Biochemist: The target is a bacterial Asp23/Gls24 family envelope stress response protein.

Its sequence is: MNDTIAGNLHVANDVLADMVGNAALECYGVVGMAAPNAADGIAKILPASRLRRGVVVTTTEVGVHVELYVVIEYGTNINTVSQNLVDQVTFALSEYARVPLDGVEVHVQGVKVRK

The starting minibinder is: SPMPPSERNFAKFIDFLVDHMDEAARRLAREGRYSPAARRRYEGEFQVLVDLFRAFLERGRRRFRDPELVRRAERALDARVRRFERIARSL

Here is the predicted structure of the unmutated complex.
């Protein structure tokens, strides 16, 4: 019983991470998602098939907590992009989850010039 | 012209759900015969995905006027449920 419940929470959080990663890519100024463990400060943009690796969804006593790891476009305002990300992720989760949102953290892993 | 952002996100989220359901079905087929614990795990995971999908469809019906957007998603869910059941019966 408990193992089944734990496994089910993992699958739900994985789907939420996919949804969040997709929503983040829709935000102006976001070039891509990046893994949280970027070595030497060089962030590699994750391919579309692995977007959720740039999103950490955890269950807390309050609800779900979301951490985003992104690369943003050179010349954009980091604070504005970050706030837009929080708003967009909050909106996307309200569309699809009934679990309270504990919080959203944005981690800028790098800055890139868009081609 | 491109789909509105909320409709595009709906379609993408359906794709994510379908991908997870297809993976659960593959794992059931690969491991379910030889491990009753694995079978129970993948059946439970699939049920969570079905529940999420149905909640998502309910929200979609309330938010979008285009009935084909939601009907396409309903057909995708039905197909995955039938596939998973066929695999479970073959074990």
């Amino acid at each position: 019983m408990n193992d089944t419940i734990a496994g089910n929470l993992h699958v739900a959080n994985d789907v939420l991470a996919d949804m969040v990663g997709n929503a983040a890519l829709e935000c102006y100024g976001v070039v891509g998602m990046a893994a949280p463990n970027a070595a030497d400060g060089i962030a590699k943009i994750l391919p579309a098939s692995r977007l959720r690796r740039g999103v950490v969804v955890t269950t807390t006593e309050v609800g779900v907590h979301v951490e985003l790891y992104v690369v943003i476009e050179y010349g954009t305002n980091i604070n504005t992009v970050s706030q837009n990300l929080v708003d967009q992720v909050t909106f996307a989760l309200s569309e699809y989850a009934r679990v309270p949102l504990d919080g959203v953290e944005v981690h800028v892993q790098g800055v890139k010039v868009r081609k | 012209s491109p789909m509105p952002p909320s409709e595009r996100n709906f379609a993408k989220f359906i794709d994510f759900l379908v991908d997870h359901m297809d993976e659960a079905a593959r794992r059931l087929a690969r491991e379910g015969r030889y491990s009753p614990a694995a079978r129970r795990r993948y059946e439970g995971e699939f049920q969570v995905l079905v529940d999420l999908f149905r909640a998502f469809l309910e929200r979609g019906r309330r938010r979008f006027r285009d009935p084909e957007l939601v009907r396409r998603a309903e057909r995708a869910l039905d197909a995955r449920v039938r596939r998973f059941e066929r695999i479970a019966r073959s074990l």

Every structure and effect on binding here is a model's prediction, with nothing measured in an assay. What does His20Asn + Arg59Trp do to the binder?

Structural biologist: It ranks lower than its parent, the starting design. Helix 1 trades an imidazole for a smaller amide, and helix 2 a positive charge for a bulky ring. Neither design is placed reliably on the target, so contacts cannot explain the result.

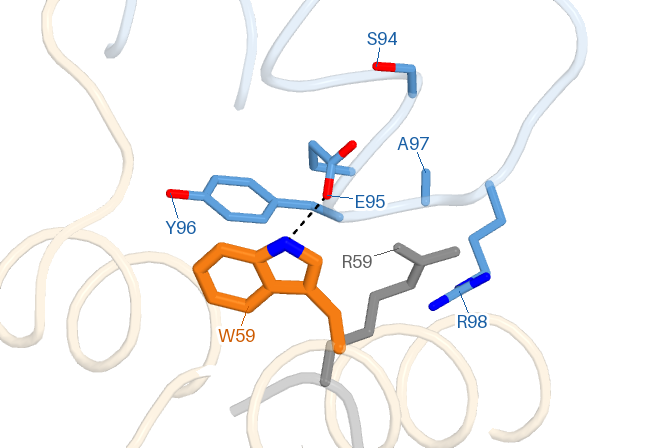
Arg59Trp near target Glu95, Tyr96 and Arg98, with the old side chain gray, the new one orange and target residues blue. These views use one predicted model apiece and draw its polar contacts as dashes; only those that persist from model to model count as bonds in the text.

Biochemist: What about Phe13Ser + Phe16Trp, both in helix 1?

Structural biologist: Predicted affinity falls. One aromatic ring gives way to a small polar group while the other grows. The binding mode remains uncertain, and either substitution could be responsible.

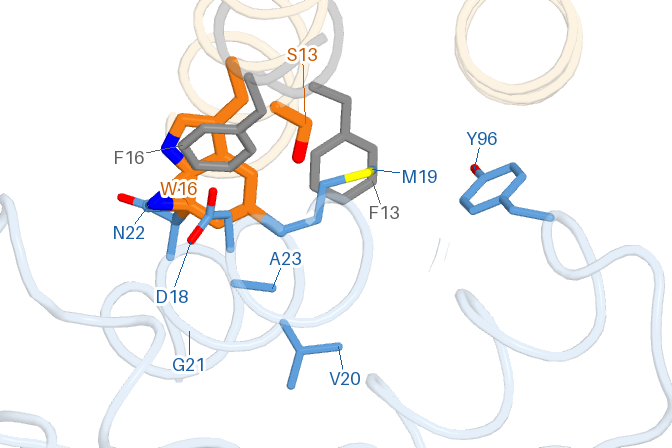
Phe13Ser + Phe16Trp, with target Asp18, Met19, Asn22 and Tyr96.

Biochemist: And Phe56Ala, in helix 2?

Structural biologist: The calculation disfavors it. Cutting the ring back to a methyl removes hydrophobic surface that this parent may need, though there is no dependable complex to show where.

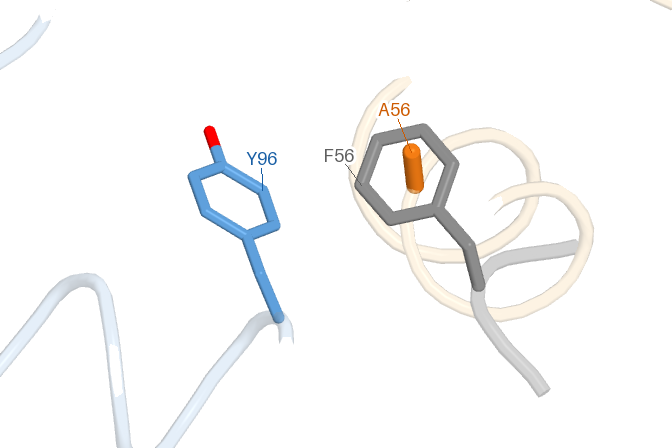
Phe56Ala beside target Tyr96.

Biochemist: How does Lys12Ser + Phe13Leu fare?

Structural biologist: It comes out behind in the prediction. Helix 1 loses a positive charge and an aromatic ring, and serine is a poorer helix former than lysine. With the docking unresolved, the cause stays open.

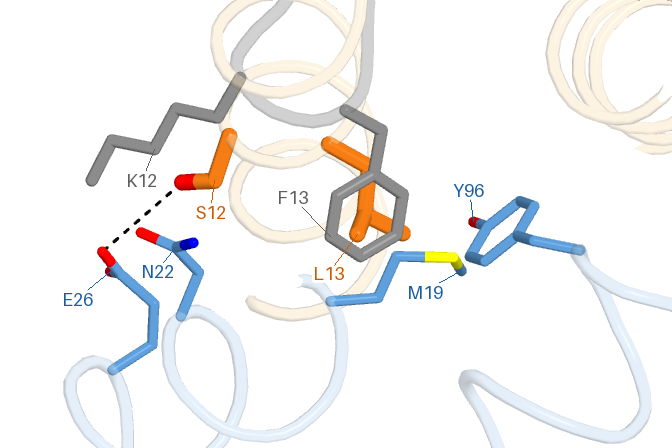
Lys12Ser + Phe13Leu, with target Met19, Asn22, Glu26 and Tyr96.

Biochemist: What happens with Ser6Pro + Phe56Ala?

Structural biologist: This variant ranks lower. Besides losing the ring at 56, it replaces a hydroxyl with rigid proline near the start of helix 1. There are still no trustworthy contacts to compare.

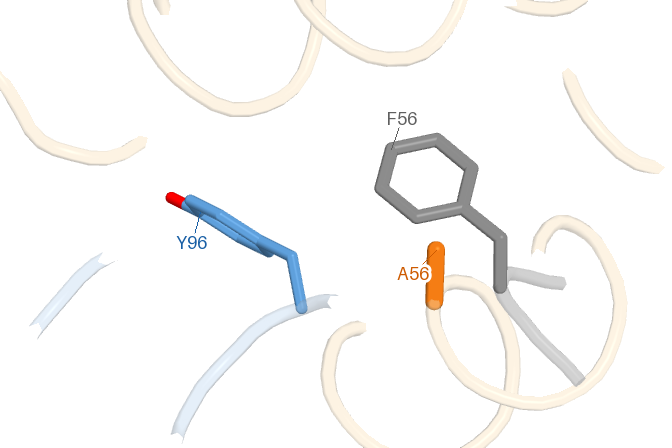
The Phe56Ala substitution of this pair, with target Tyr96.

Biochemist: And His20Met + Gly44His?

Structural biologist: Predicted affinity drops. Position 20 becomes nonpolar and position 44, in helix 2, acquires a side chain, but the binder's placement is too uncertain to suggest why that matters.

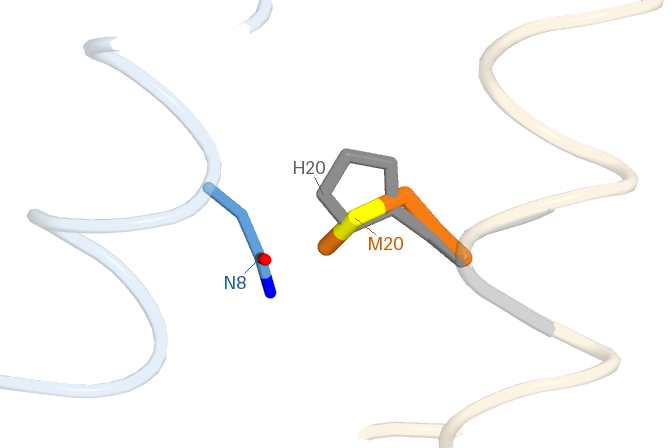
His20Met near target Asn8, with the old binder laid onto the new pose.

Biochemist: What does Leu52Met do in helix 2?

Structural biologist: Predicted affinity rises sharply, and this variant becomes the parent. Where the leucine version had no well-defined binding mode, Met52 now nestles against Ala12, Val15 and Leu16 on a target helix. Methionine is longer, unbranched and more flexible, so it plausibly fits this hydrophobic patch better.

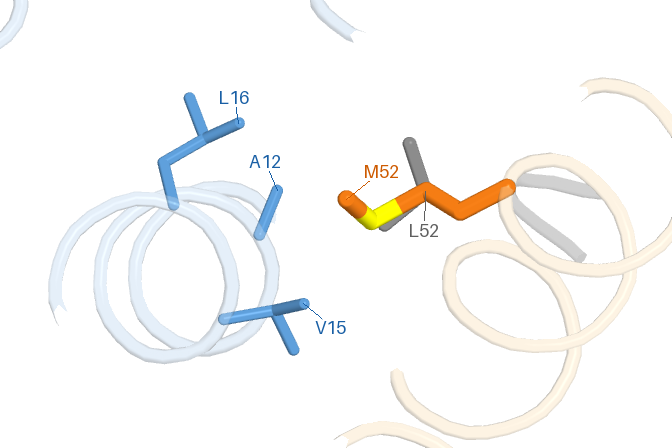
Leu52Met, with target Ala12, Val15 and Leu16.

Biochemist: On that parent, how does Lys12Arg + His20Arg compare?

Structural biologist: It ranks far lower, and the docking becomes uncertain again. Binder Lys12 only grazes target Asn22 in the parent, whereas His20 lies against target Val11, Asp14 and Val15 and hydrogen-bonds to Asp18. Losing that compact histidine fit seems the likelier cause, although the pair does not isolate it.

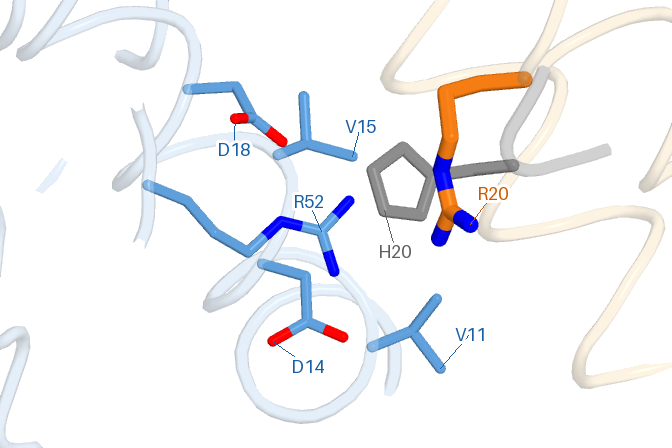
His20Arg, with target Val11, Asp14, Val15, Asp18 and Arg52.

Biochemist: What about Phe13Leu + Phe56His?

Structural biologist: The calculation strongly disfavors it. Both parent phenylalanines press against target Met19 and Tyr96, and Phe13 also reaches target Asn22. The variant has no reliable placement. Shrinking one ring to leucine and making the other polar probably weakens their shared hydrophobic cluster.

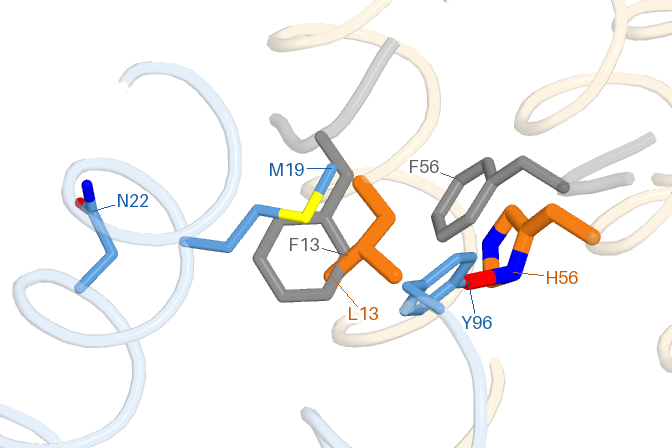
Phe13Leu + Phe56His, with target Met19, Asn22 and Tyr96.

Biochemist: And Leu49Glu + Arg59His, both in helix 2?

Structural biologist: Predicted affinity falls steeply, and the complex is no longer well defined. In the parent, Leu49 covers target Val11, while Arg59 rests on target Glu95 and Tyr96. A carboxylate would be costly to bury against valine, and histidine may lack arginine's reach. Either could contribute.

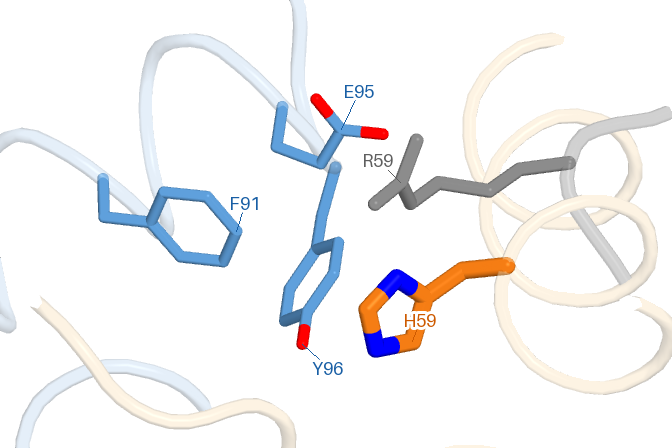
Arg59His, with target Phe91, Glu95 and Tyr96.

Biochemist: What comes of Phe16Ile + Phe56Ala?

Structural biologist: It comes out ahead in the prediction, and both substitutions join Met52 in the parent. Binder Phe16 lay against the target's polar Asp18 and Asn22. Ile16 meets target Val15, Asp18 and Met19, a more hydrophobic setting. Ala56 keeps contact with target Tyr96 but gives up Met19.

Along helix 1, binder Arg8 gains a salt bridge to target Glu26, Asn9 reaches target Met19, and Phe13 exchanges target Asn22 for Val15. Since Phe56Ala alone ranked lower on the starting design, isoleucine may be what helps the helix settle. That was a different parent, though, so the credit stays with the pair.

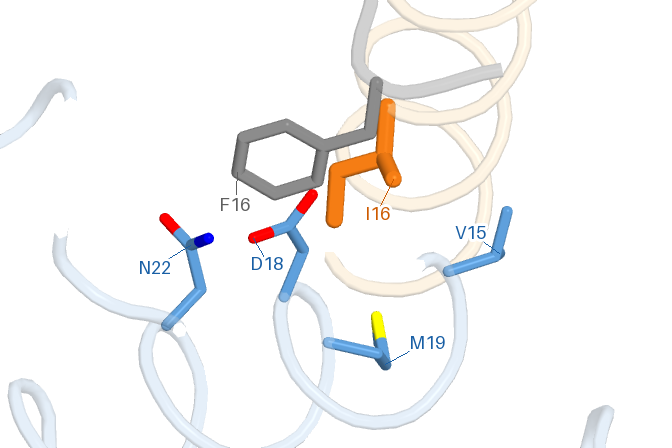
Phe16Ile, with target Val15, Asp18, Met19 and Asn22.

Biochemist: How about Ile16Glu + Glu45Asp?

Structural biologist: That comes out far behind in the prediction. Glu16 hydrogen-bonds to target Asn22, but loses isoleucine's packing against target Val15 and Met19 and brings a negative charge close to Asp18. In helix 2, the shorter Asp45 retains a backbone hydrogen bond with target Asn8 and contact with Val11, while losing Gly7. Repulsion and lost packing at 16 offer a likely explanation, without excluding a cost at 45.

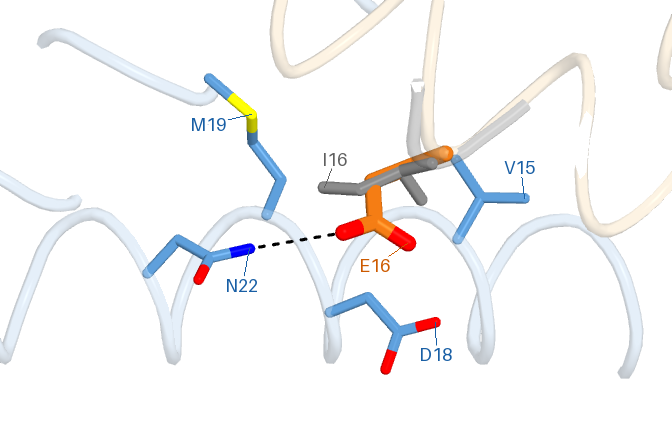
Ile16Glu, with target Val15, Asp18, Met19 and Asn22.

Biochemist: And Ser6Asp + Arg40Leu?

Structural biologist: Predicted affinity is essentially unchanged, so the parent stays. Serine and aspartate at 6 both merely brush target Tyr96. Arg40, in helix 2, has no consistent target partner, and leucine there only skims target Thr4. Both positions appear peripheral in this parent.

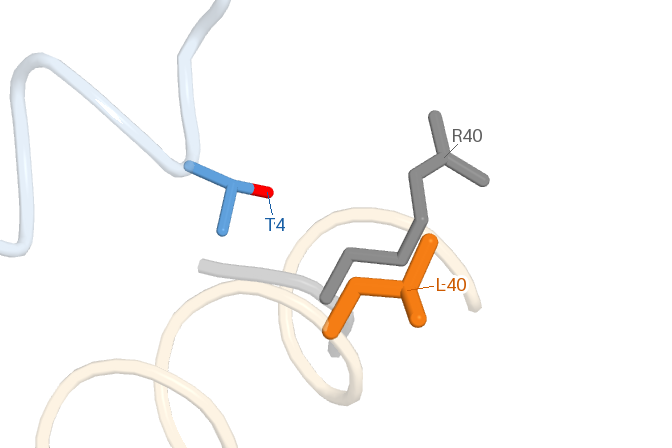
Arg40Leu beside target Thr4.

Biochemist: Where does Lys12Leu + Phe64Val rank?

Structural biologist: It ranks higher and becomes the parent. Position 12 trades a salt bridge with target Glu26 for packing against target Met19 and Asn22. In a binder loop, Val64 lightly touches target Tyr96, where Phe64 had no lasting contact.

Binder Ser6 also gains hydrogen bonds to target Glu95 and Tyr96, while Ala56 leaves target Tyr96 and Arg59 stops resting on target Glu95. Fuller cover of the target's Met19 and the new hydrogen bonds may outweigh the losses, but the two substitutions cannot be separated.

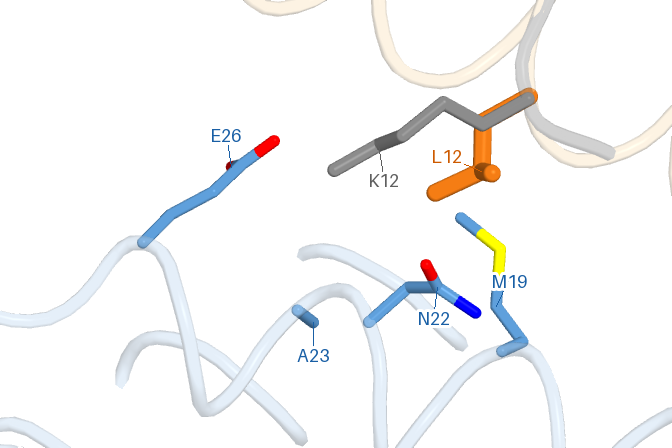
Lys12Leu, with target Met19, Asn22, Ala23 and Glu26.

Biochemist: What does Phe10Ile + His20Lys do?

Structural biologist: Predicted affinity falls by a wide margin. Ile10, in helix 1, still contacts target Tyr96. Lys20 keeps the packing against target Asp14 and Val15 and replaces the hydrogen bond to Asp18 with a salt bridge, but it also approaches the target's positive Arg52. Meanwhile, binder Ser6 and Asn9 lose hydrogen bonds to target Glu95, and Ser6 keeps only its backbone bond to Tyr96. The salt bridge apparently cannot offset the repulsion and the loosened network.

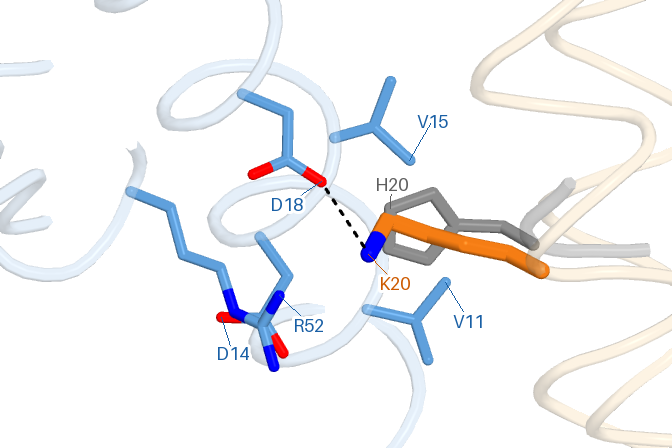
His20Lys, with target Asp14, Val15, Asp18 and Arg52.

Biochemist: And Leu17Phe, in helix 1?

Structural biologist: The calculation disfavors it. Either side chain contacts target Val15, but with phenylalanine, binder Asn9 and Leu12 lose target Met19, and Phe13 loses target Val15. The larger ring may wedge its neighbors away from the surface.

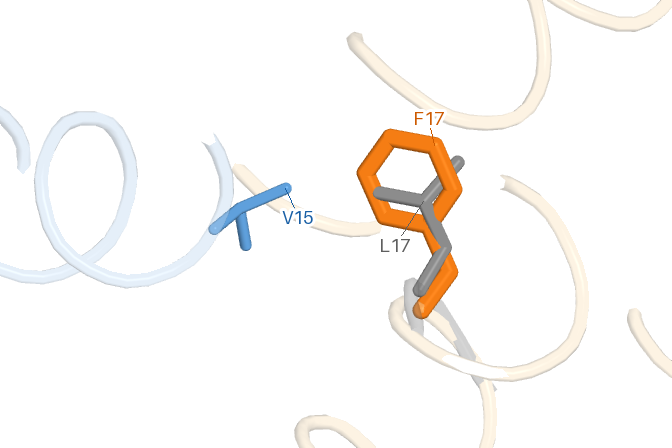
Leu17Phe beside target Val15.

Biochemist: Which design ranks highest overall?

Structural biologist: The one carrying Lys12Leu + Phe16Ile + Leu52Met + Phe56Ala + Phe64Val. It ranks far above the start, and its interface is predicted with confidence.

Its sequence is: SPMPPSERNFALFIDILVDHMDEAARRLAREGRYSPAARRRYEGEFQVLVDMFRAALERGRRRVRDPELVRRAERALDARVRRFERIARSL

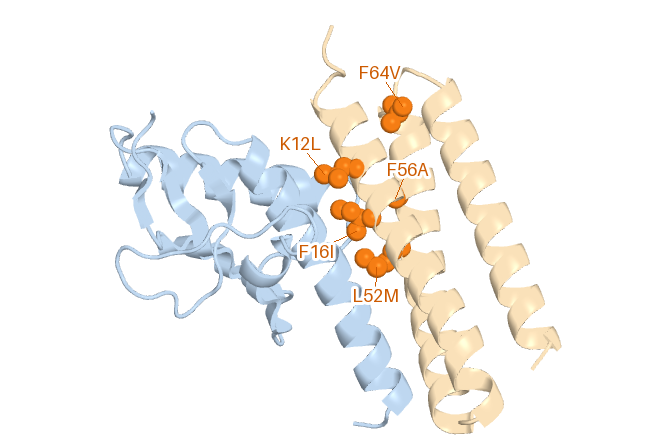
The whole final complex, with the target pale blue, the binder pale orange and side chains that differ from the start as orange spheres.

Biochemist: So what does this target want from a binder?

Structural biologist: The predictions favor closely fitted hydrophobic side chains along the target's Val11, Ala12, Val15 and Met19, continuing onto its loop at Tyr96. Binder helix 2 supplies Val48, Leu49 and, most clearly, flexible Met52. Helix 1 supplies aromatic Phe10 and Phe13 and aliphatic Leu12, Ile16 and Leu17.

Around that core, the favored design places polar partners: His20 for target Asp18, Arg8 for target Glu26, and Ser6, Asn9 and Arg63 for target Glu95.

The predictions argue against a bulky ring at binder position 17. From paired substitutions, and so less certainly, they also disfavor acids at 16 or 49, lysine or arginine at 20, and giving up the rings at 10 or 13. A charge should suit all its neighbors, since one that reaches the target's Asp18 may also meet its Arg52.